# Changing a nanobody designed against a Brevundimonas MarR-family regulator

Target, a MarR-family DNA-binding transcriptional regulator from Brevundimonas: MAYDATTGAAPRRSRRRNALLEALELFRAADPNVRLSTVLAFLYLCENEGFCISELAAASGMTLATASRASRSLIAPGAPGALAPALGLAELRPLGKVRALHLSPAGRDLRDRLDATIVQATTII

Starting nanobody, numbered sequentially like the target: QVQLQESGGGLVQAGGSLRLSCAASGNIFKNNRMGWYRQAPGKEREFVAAILVDGRGFYADSVKGRFTISRDNAKNTVYLQMNSLKPEDTAVYYCASIPKDYWGQGTQVTVSS

A model of the two together, with the target as the first chain:
């Protein structure tokens, strides 16, 4: 903070860019009413692809029902079981004897934009 | 040509313990999430436990508090310590390297009452 001689108080320092707000705006642009559980499910998937739904639930601490709903909100519109608005950020693919979530091309694009937003930040909150 | 090999299965009485091991080649093991899945006769294969590269483990609700997954990166080996075993735990247990589609041959665990 710079000093303000007129009041005898240190001047307010300028606020830095809020990386959390900017990242949340990217999610809001994708879905204005996005649930926190859907955001978290996507971020867990960004850390580790190849989760089946029960594994996602275990990794994230969500109930199975919540992880299932979040997964159905992440897959492509019109995919079997998709829950509108389906964001198209993930895909269910075979992984041996199970079906597992992977990022779609759009999901990878969003991940990369989130990463760029955070790397450029000077203030998280 | 990559090998995952489970061992440590067997017959145990309810309430007993077993420790499963899975030896993997280095290229499967390093930098990959490792996991245990199981399949009972007539049922679909289900998730049991997984461990991330950094050592964080997570578990299906049915085994949480009873099973512990661990990894020894120097030996390229993942373990599943199974305590307080129940007849419902009877299954073939499979080791897997995630996200790659690498699976072991399985090891039988049978829990008698």
């Amino acid at each position: 903070m710079a000093y303000d001689a007129t009041t005898g108080a240190a001047p307010r320092r300028s606020r830095r860019r809020n990386a959390l707000l900017e990242a949340l705006e990217l999610f809001r642009a994708a879905d204005p009413n996005v649930r926190l559980s859907t955001v978290l499910a996507f971020l867990y998937l960004c850390e580790n692809e190849g989760f089946c739904i029960s594994e996602l639930a275990a990794a994230s601490g969500m109930t199975l029902a919540t992880a299932s709903r979040a997964s159905r909100s992440l897959i492509a519109p019109g995919a079997p079981g998709a829950l509108a608005p389906a964001l198209g950020l993930a895909e269910l693919r075979p992984l041996g004897k199970v079906r597992a979530l992977h990022l779609s091309p759009a999901g990878r694009d969003l991940r990369d934009r989130l990463d760029a937003t955070i790397v450029q930040a000077t203030t998280i909150i | 040509q990559v090998q995952l090999q489970e061992s440590g299965g067997g017959l145990v009485q309810a309430g007993g313990s077993l420790r499963l091991s899975c030896a993997a080649s280095g290229n499967i093991f390093k930098n990959n999430r490792m996991g245990w899945y199981r399949q009972a006769p007539g049922k679909e294969r289900e998730f049991v436990a997984a461990i991330l590269v950094d050592g964080r483990g997570f578990y299906a609700d049915s085994v949480k508090g009873r099973f512990t997954i661990s990894r020894d990166n120097a030996k390229n080996t993942v373990y599943l310590q199974m305590n307080s075993l129940k007849p419902e735990d009877t299954a073939v247990y499979y080791c897997a390297s995630i996200p790659k589609d690498y699976w072991g041959q399985g090891t039988q665990v049978t829990v008698s009452s």

All structures and changes in binding here are computed, not measured.

## Trial 1: R33->Y, P99->A, D101->E

The binder's R33, in CDR1, forms a salt bridge with target E55, hydrogen-bonds to the backbone of E49 and G50, and rests against F51. In CDR3, P99 grazes target E49 and L95, while D101 meets L95 and hydrogen-bonds to the G96 backbone. How do these three changes affect affinity?

Predicted affinity decreases, and the starting design remains the parent, the best design so far. The binder shifts. Y33 lies against target N48 and F51 and keeps the E49 backbone bond, A99 meets E49, and E101 finds no steady partner. Binder R56 and K100 gain hydrogen bonds to target Y44 and G50, respectively. Losing the salt bridge may be costly, but no change is isolated.

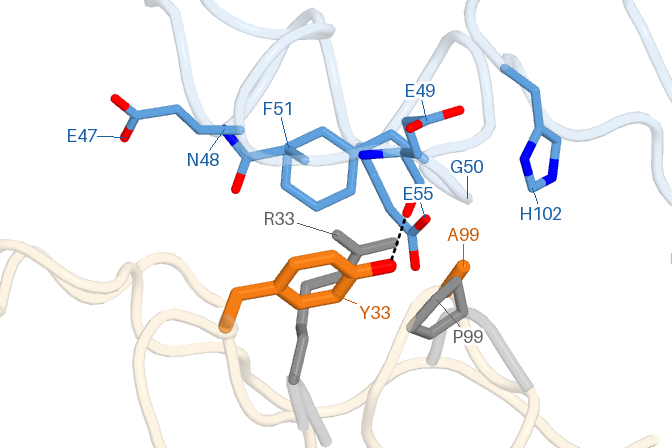
R33->Y and P99->A near target E49, G50, F51 and E55, with old side chains gray, new ones orange and target residues blue. The close-ups each come from a single predicted structure, whose polar contacts are dashed; a bond that most other predictions lack is treated as absent in the text.

## Trial 2: P99->G

The binder's P99 only brushes target E49 and L95. If we make it glycine, do we lose affinity?

Yes, predicted affinity falls sharply. G99 has no lasting contact with the target. So small a loss of contact hardly explains the drop; more likely, exchanging rigid proline for flexible glycine loosens CDR3.

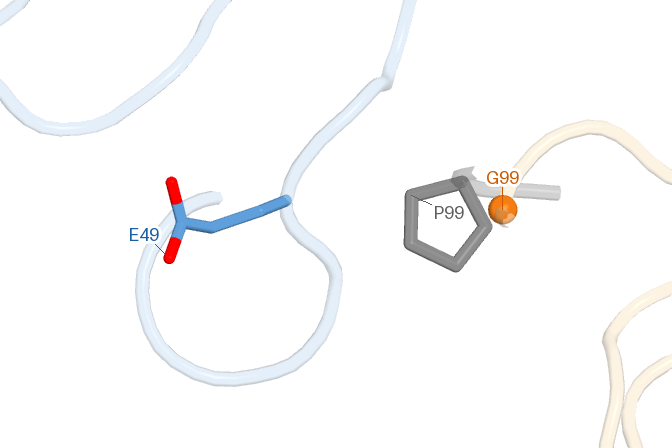
P99->G beside target E49.

## Trial 3: R33->Y, R56->Y

Binder R33 ties together target E49, G50, F51 and E55, whereas R56, in CDR2, has no steady partner. Is a variant with tyrosine at both better, worse or the same as the parent?

Much worse, by prediction. The variant cannot be placed on the target with confidence. The loss of R33's bonds is the likelier cause, though this pair cannot separate the two changes.

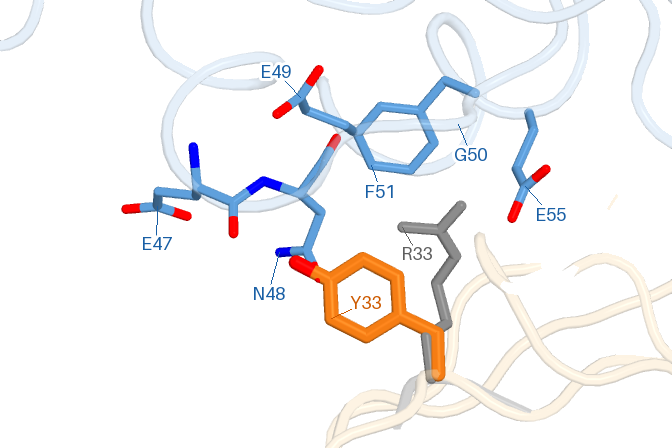
R33->Y laid onto the parent's pose, near target E49, G50, F51 and E55.

## Trial 4: R56->F

Binder R56 holds no steady contact in the parent. What is the verdict on phenylalanine here?

Neutral in the prediction, so the parent stays. F56 just reaches target A59. The position seems too peripheral for either a charge or a ring to matter much.

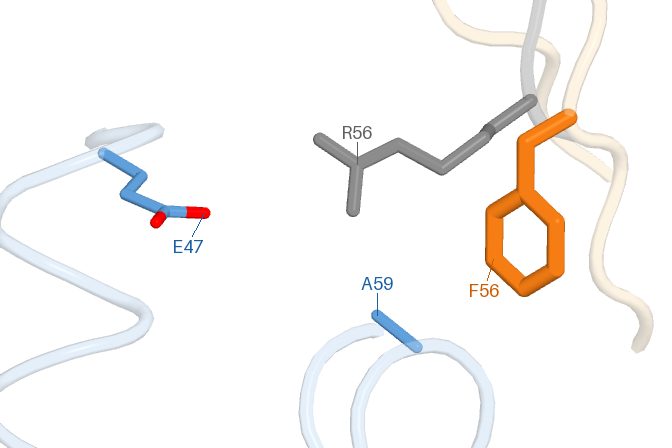
R56->F with target E47 and A59.

## Trial 5: A50->Y, F58->Y, P99->I

In the binder's CDR2, A50 grazes target E55, and F58 lies against F51, E55, A58 and A59. Binder P99 lightly touches target E49 and L95. What do the three changes do to affinity?

Predicted affinity drops steeply, and no reliable binding arrangement emerges. A tyrosine may not fit where the small alanine sat, but any of the changes could be responsible.

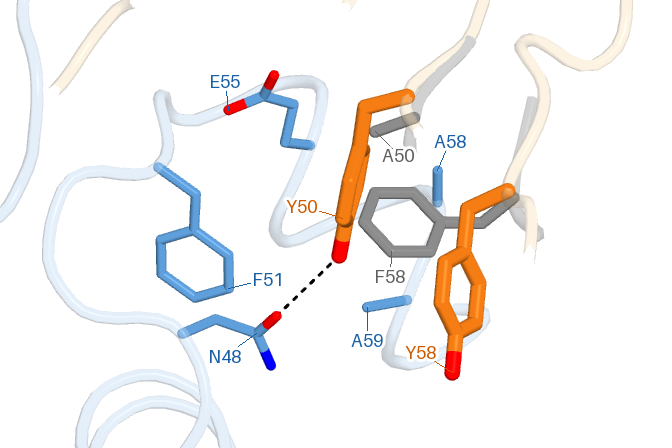
F58->Y and A50->Y near target F51, E55, A58 and A59.

## Trial 6: I98->L, P99->A

In CDR3, binder I98 rests on target G50, and P99 skims E49 and L95. Do we lose affinity by changing both?

No, predicted affinity is kept, though the parent is not replaced. L98 contacts target G50 and V98, A99 brushes E49, and binder W103 gains a hydrogen bond to the target's L95 backbone. Proline is thus dispensable in this pairing, perhaps because alanine restrains the loop more than glycine does.

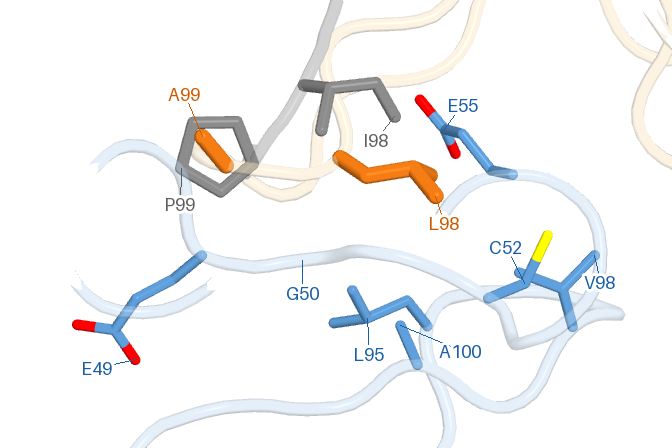
I98->L and P99->A near target E49, G50, L95 and V98.

## Trial 7: R33->Y

Binder R33 pairs with target E55, bonds to the E49 and G50 backbone and leans on F51. With this change alone, how does the variant compare with the parent?

It is predicted to be far worse, with no dependable placement on the target. Tyrosine lacks the positive charge and the multiple hydrogen-bond donors that seem to suit this acidic patch. Why the same change fares less badly with its companions in trial 1 is unclear.

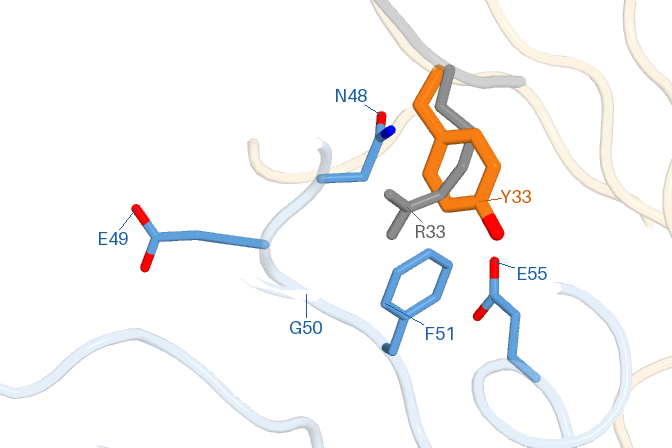
R33->Y superimposed on the parent's pose, with target E49, G50, F51 and E55.

## Trial 8: R33->F, L52->Y, D101->I

Besides R33 and its bonds to target E49, G50 and E55, this trial changes binder L52, which grazes target N48 from CDR2, and D101, which meets target L95 and the G96 backbone. What is the verdict?

Strongly detrimental, as computed. The binder's position becomes uncertain. Phenylalanine can make none of the arginine's side-chain bonds, which may be explanation enough, although the other changes could contribute.

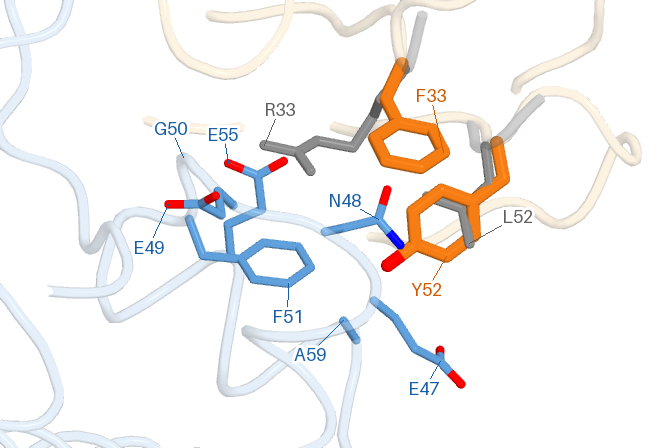
R33->F and L52->Y laid onto the parent's pose, near target N48, E49, F51 and E55.

## Trial 9: R56->Q

Binder R56 has no regular partner on the target. What effect does an uncharged, polar glutamine have on affinity?

No discernible effect is predicted, and the change is not kept. Q56 also stays clear of the target, supporting the idea that this side chain contributes little.

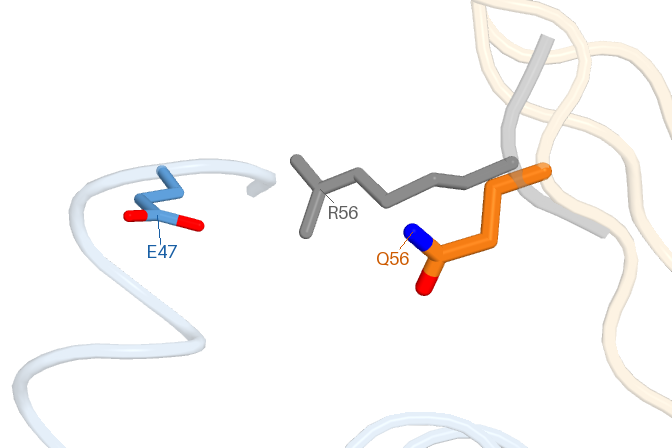
R56->Q with target E47.

## Trial 10: K30->S, F58->L

Binder K30, in CDR1, makes no steady contact, while F58 covers target F51, E55, A58 and A59. If we make both changes, do we lose affinity?

No, we are predicted to gain it, and this variant becomes the parent. S30 remains out of contact. L58 keeps target F51, A58 and A59 but no longer touches E55. Leucine plausibly suits this nonpolar patch, but the contacts do not explain the gain, and neither change is tested alone.

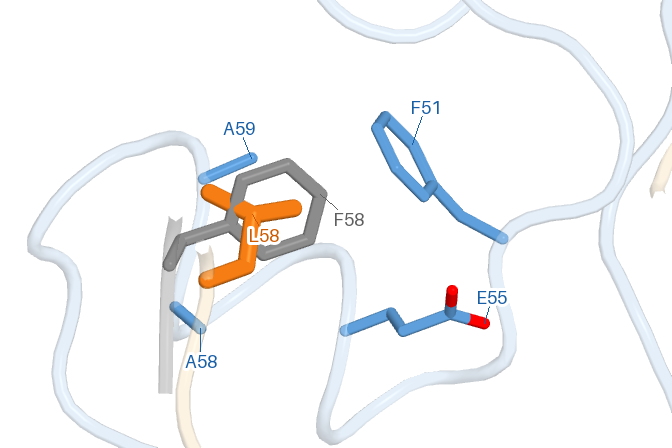
F58->L against target F51, E55, A58 and A59.

## Trial 11: G57->A

Binder G57, in CDR2, has no steady contact with the target. Is the alanine variant better, worse or the same?

About the same in the prediction, so the parent stands. A57 does not engage the target either. In the binder's framework, Y37 settles against target E55 and F47 loses target C52. The loop apparently has room for a methyl group.

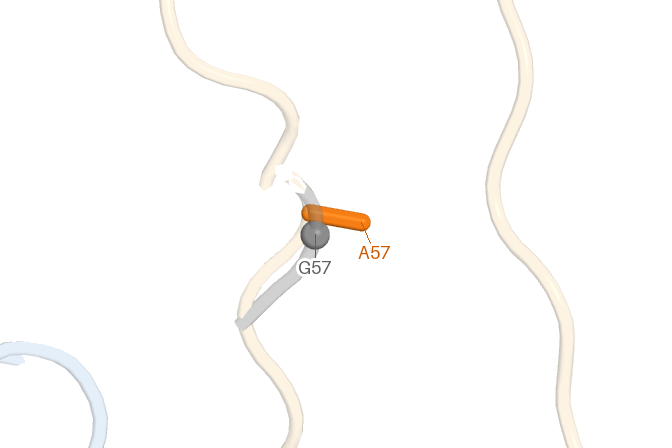
G57->A, with no target residue close enough to be drawn.

## Trial 12: R33->F, Y59->I

Binder R33 holds target E55 and the E49 to F51 stretch; Y59, in CDR2, just touches target A58. What is the verdict on this pair?

Very detrimental, by prediction, and the complex cannot be modelled with confidence. The missing arginine is again the main suspect, and the effect of Y59->I cannot be separated from it.

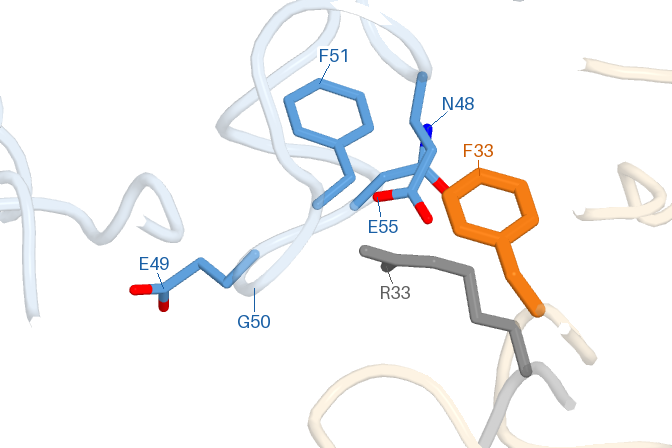
R33->F near target E49, G50, F51 and E55.

## Trial 13: L58->W

Binder L58 sits against target F51, A58 and A59. How does a tryptophan here affect affinity?

Predicted affinity increases, and the variant is the new parent. W58 keeps those contacts and both touches and hydrogen-bonds to target E55. Its indole probably serves both sides of the site, with a broad face for the nonpolar patch and an NH for the carboxylate, a donor that leucine and phenylalanine lack.

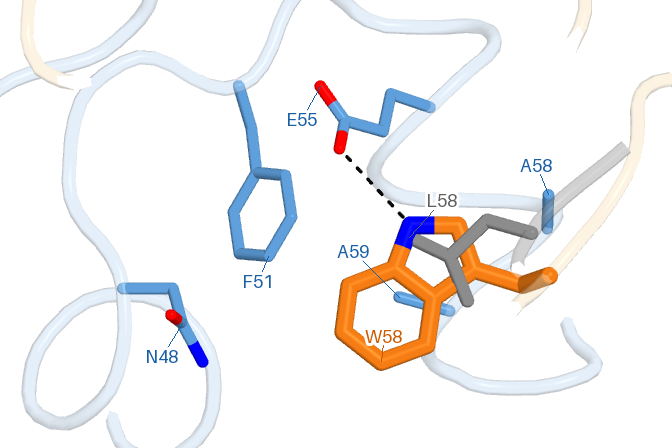
L58->W among target F51, E55, A58 and A59.

## Trial 14: K100->H

Binder K100, in CDR3, has no steady target partner. If it becomes histidine, do we lose affinity?

No, predicted affinity holds, and the parent is unchanged. H100 makes no lasting contact either, so the lysine's charge seems to add little.

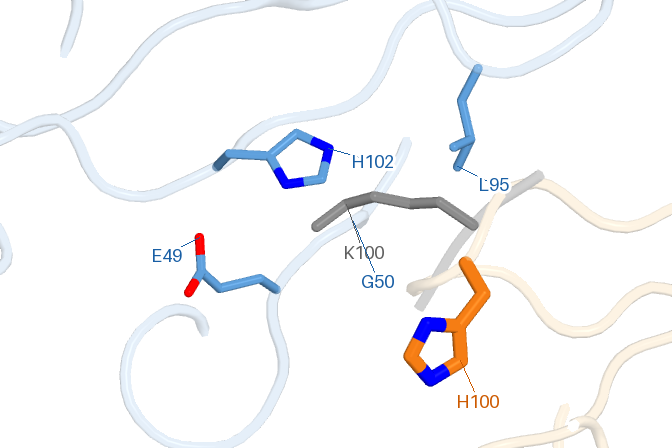
K100->H with target E49, G50, L95 and H102.

## Trial 15: G57->A, I98->M, D101->G

In the current parent, binder G57 is out of contact, I98 rests against target L95, and D101 only brushes L95. Is the triple variant better, worse or the same?

Better, as computed, and all three changes carry forward. A57 stays out of contact, M98 lies against target L95, and G101 grazes it. Binder P99 now sits against target E49, while binder W103 trades its packing with target L95 and G96 for an L95 backbone hydrogen bond and contact with V98. Since G57->A was neutral on an earlier parent, the gain may come from CDR3 resettling, though neither change there is isolated.

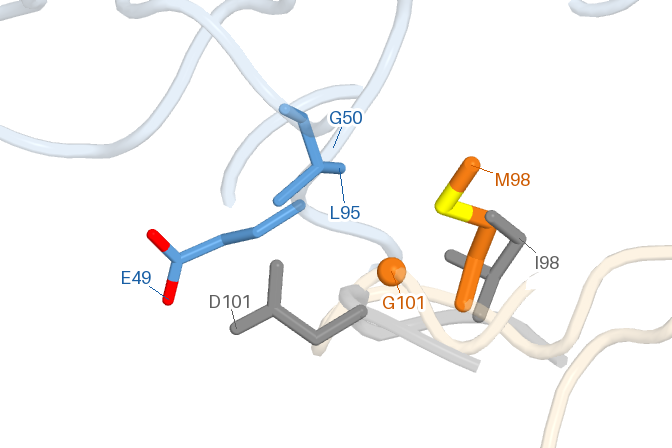
I98->M and D101->G near target E49, G50 and L95.

## Trial 16: R33->A, W58->Y, Y59->M

Binder R33 and W58 both bond to target E55 and contact F51, and Y59 skims target A58. What is the verdict on replacing all three?

Heavily detrimental in the prediction. The binder adopts a different pose, in which A33 grazes target A58, Y58 meets target A57 and A58 and hydrogen-bonds to the M62 backbone, and M59 has no steady contact. Removing two partners of E55 at once probably unseats the binder.

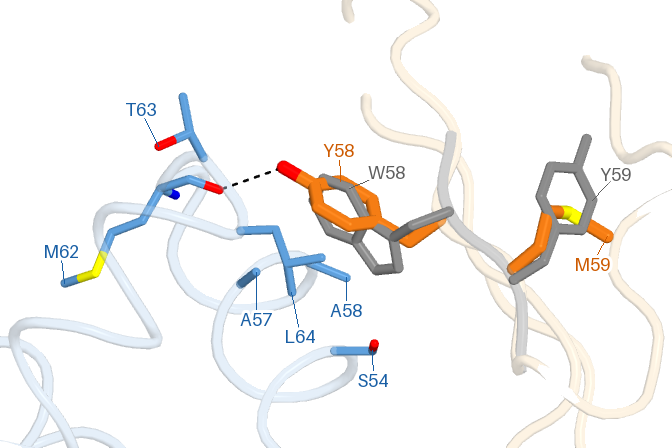
W58->Y and Y59->M near target A57, A58 and M62, with the parent laid onto the variant's pose.

## Trial 17: G101->T

Binder G101 makes only glancing contact with target L95. What does threonine here do to affinity?

Predicted affinity decreases, so the parent is retained. T101 presses against target L95, but binder R45 loses target V98. The branched side chain may disturb how CDR3 and the neighbouring framework sit, outweighing the added contact.

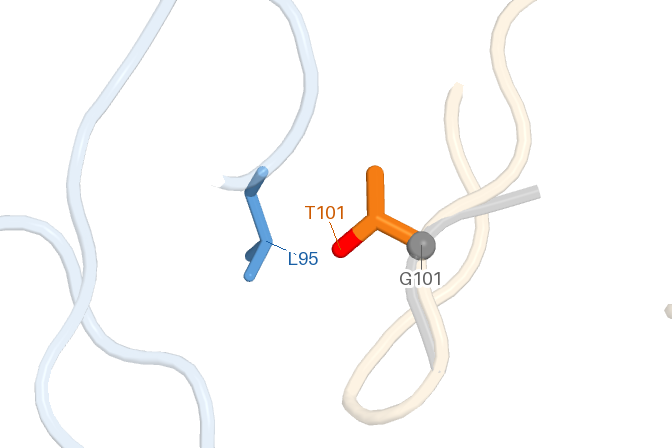
G101->T beside target L95.

## The best design

The best design comes from trial 15 and carries K30->S, G57->A, F58->W, I98->M and D101->G. It is predicted to bind far better than the start, with a confidently modelled interface.

Its sequence: QVQLQESGGGLVQAGGSLRLSCAASGNIFSNNRMGWYRQAPGKEREFVAAILVDGRAWYADSVKGRFTISRDNAKNTVYLQMNSLKPEDTAVYYCASMPKGYWGQGTQVTVSS

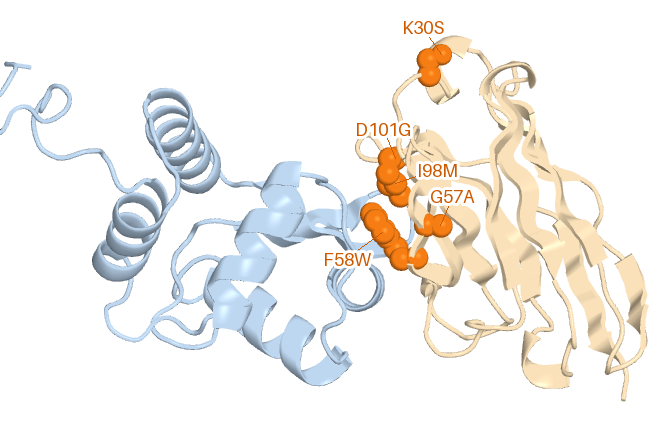
The whole final complex, with the target pale blue, the binder pale orange and side chains that differ from the start as orange spheres.

## What does this target want from a binder?

The predictions favor a binder built around the target's helical E55 and the nearby E49 to F51 loop. Binder R33 supplies a positive charge for E55 and hydrogen bonds for the loop backbone. Binder position 58 does best with tryptophan, which covers target F51, A58 and A59 while also bonding to E55. Framework Y37 and F47 add a hydrogen bond and an aromatic contact with that same glutamate.

A second patch, target L95, K97 and V98, is met largely through packing by binder M98, W103, R45 and Y37. In CDR3, the predictions favor a nonpolar side chain at 98, proline at 99 (alanine is tolerated alongside L98), and glycine over threonine at 101. Binder positions 56, 57 and 100 accept the single changes tried with little effect.

Above all, the predictions argue against replacing R33, since every variant without it fares worse, and against glycine at binder position 99.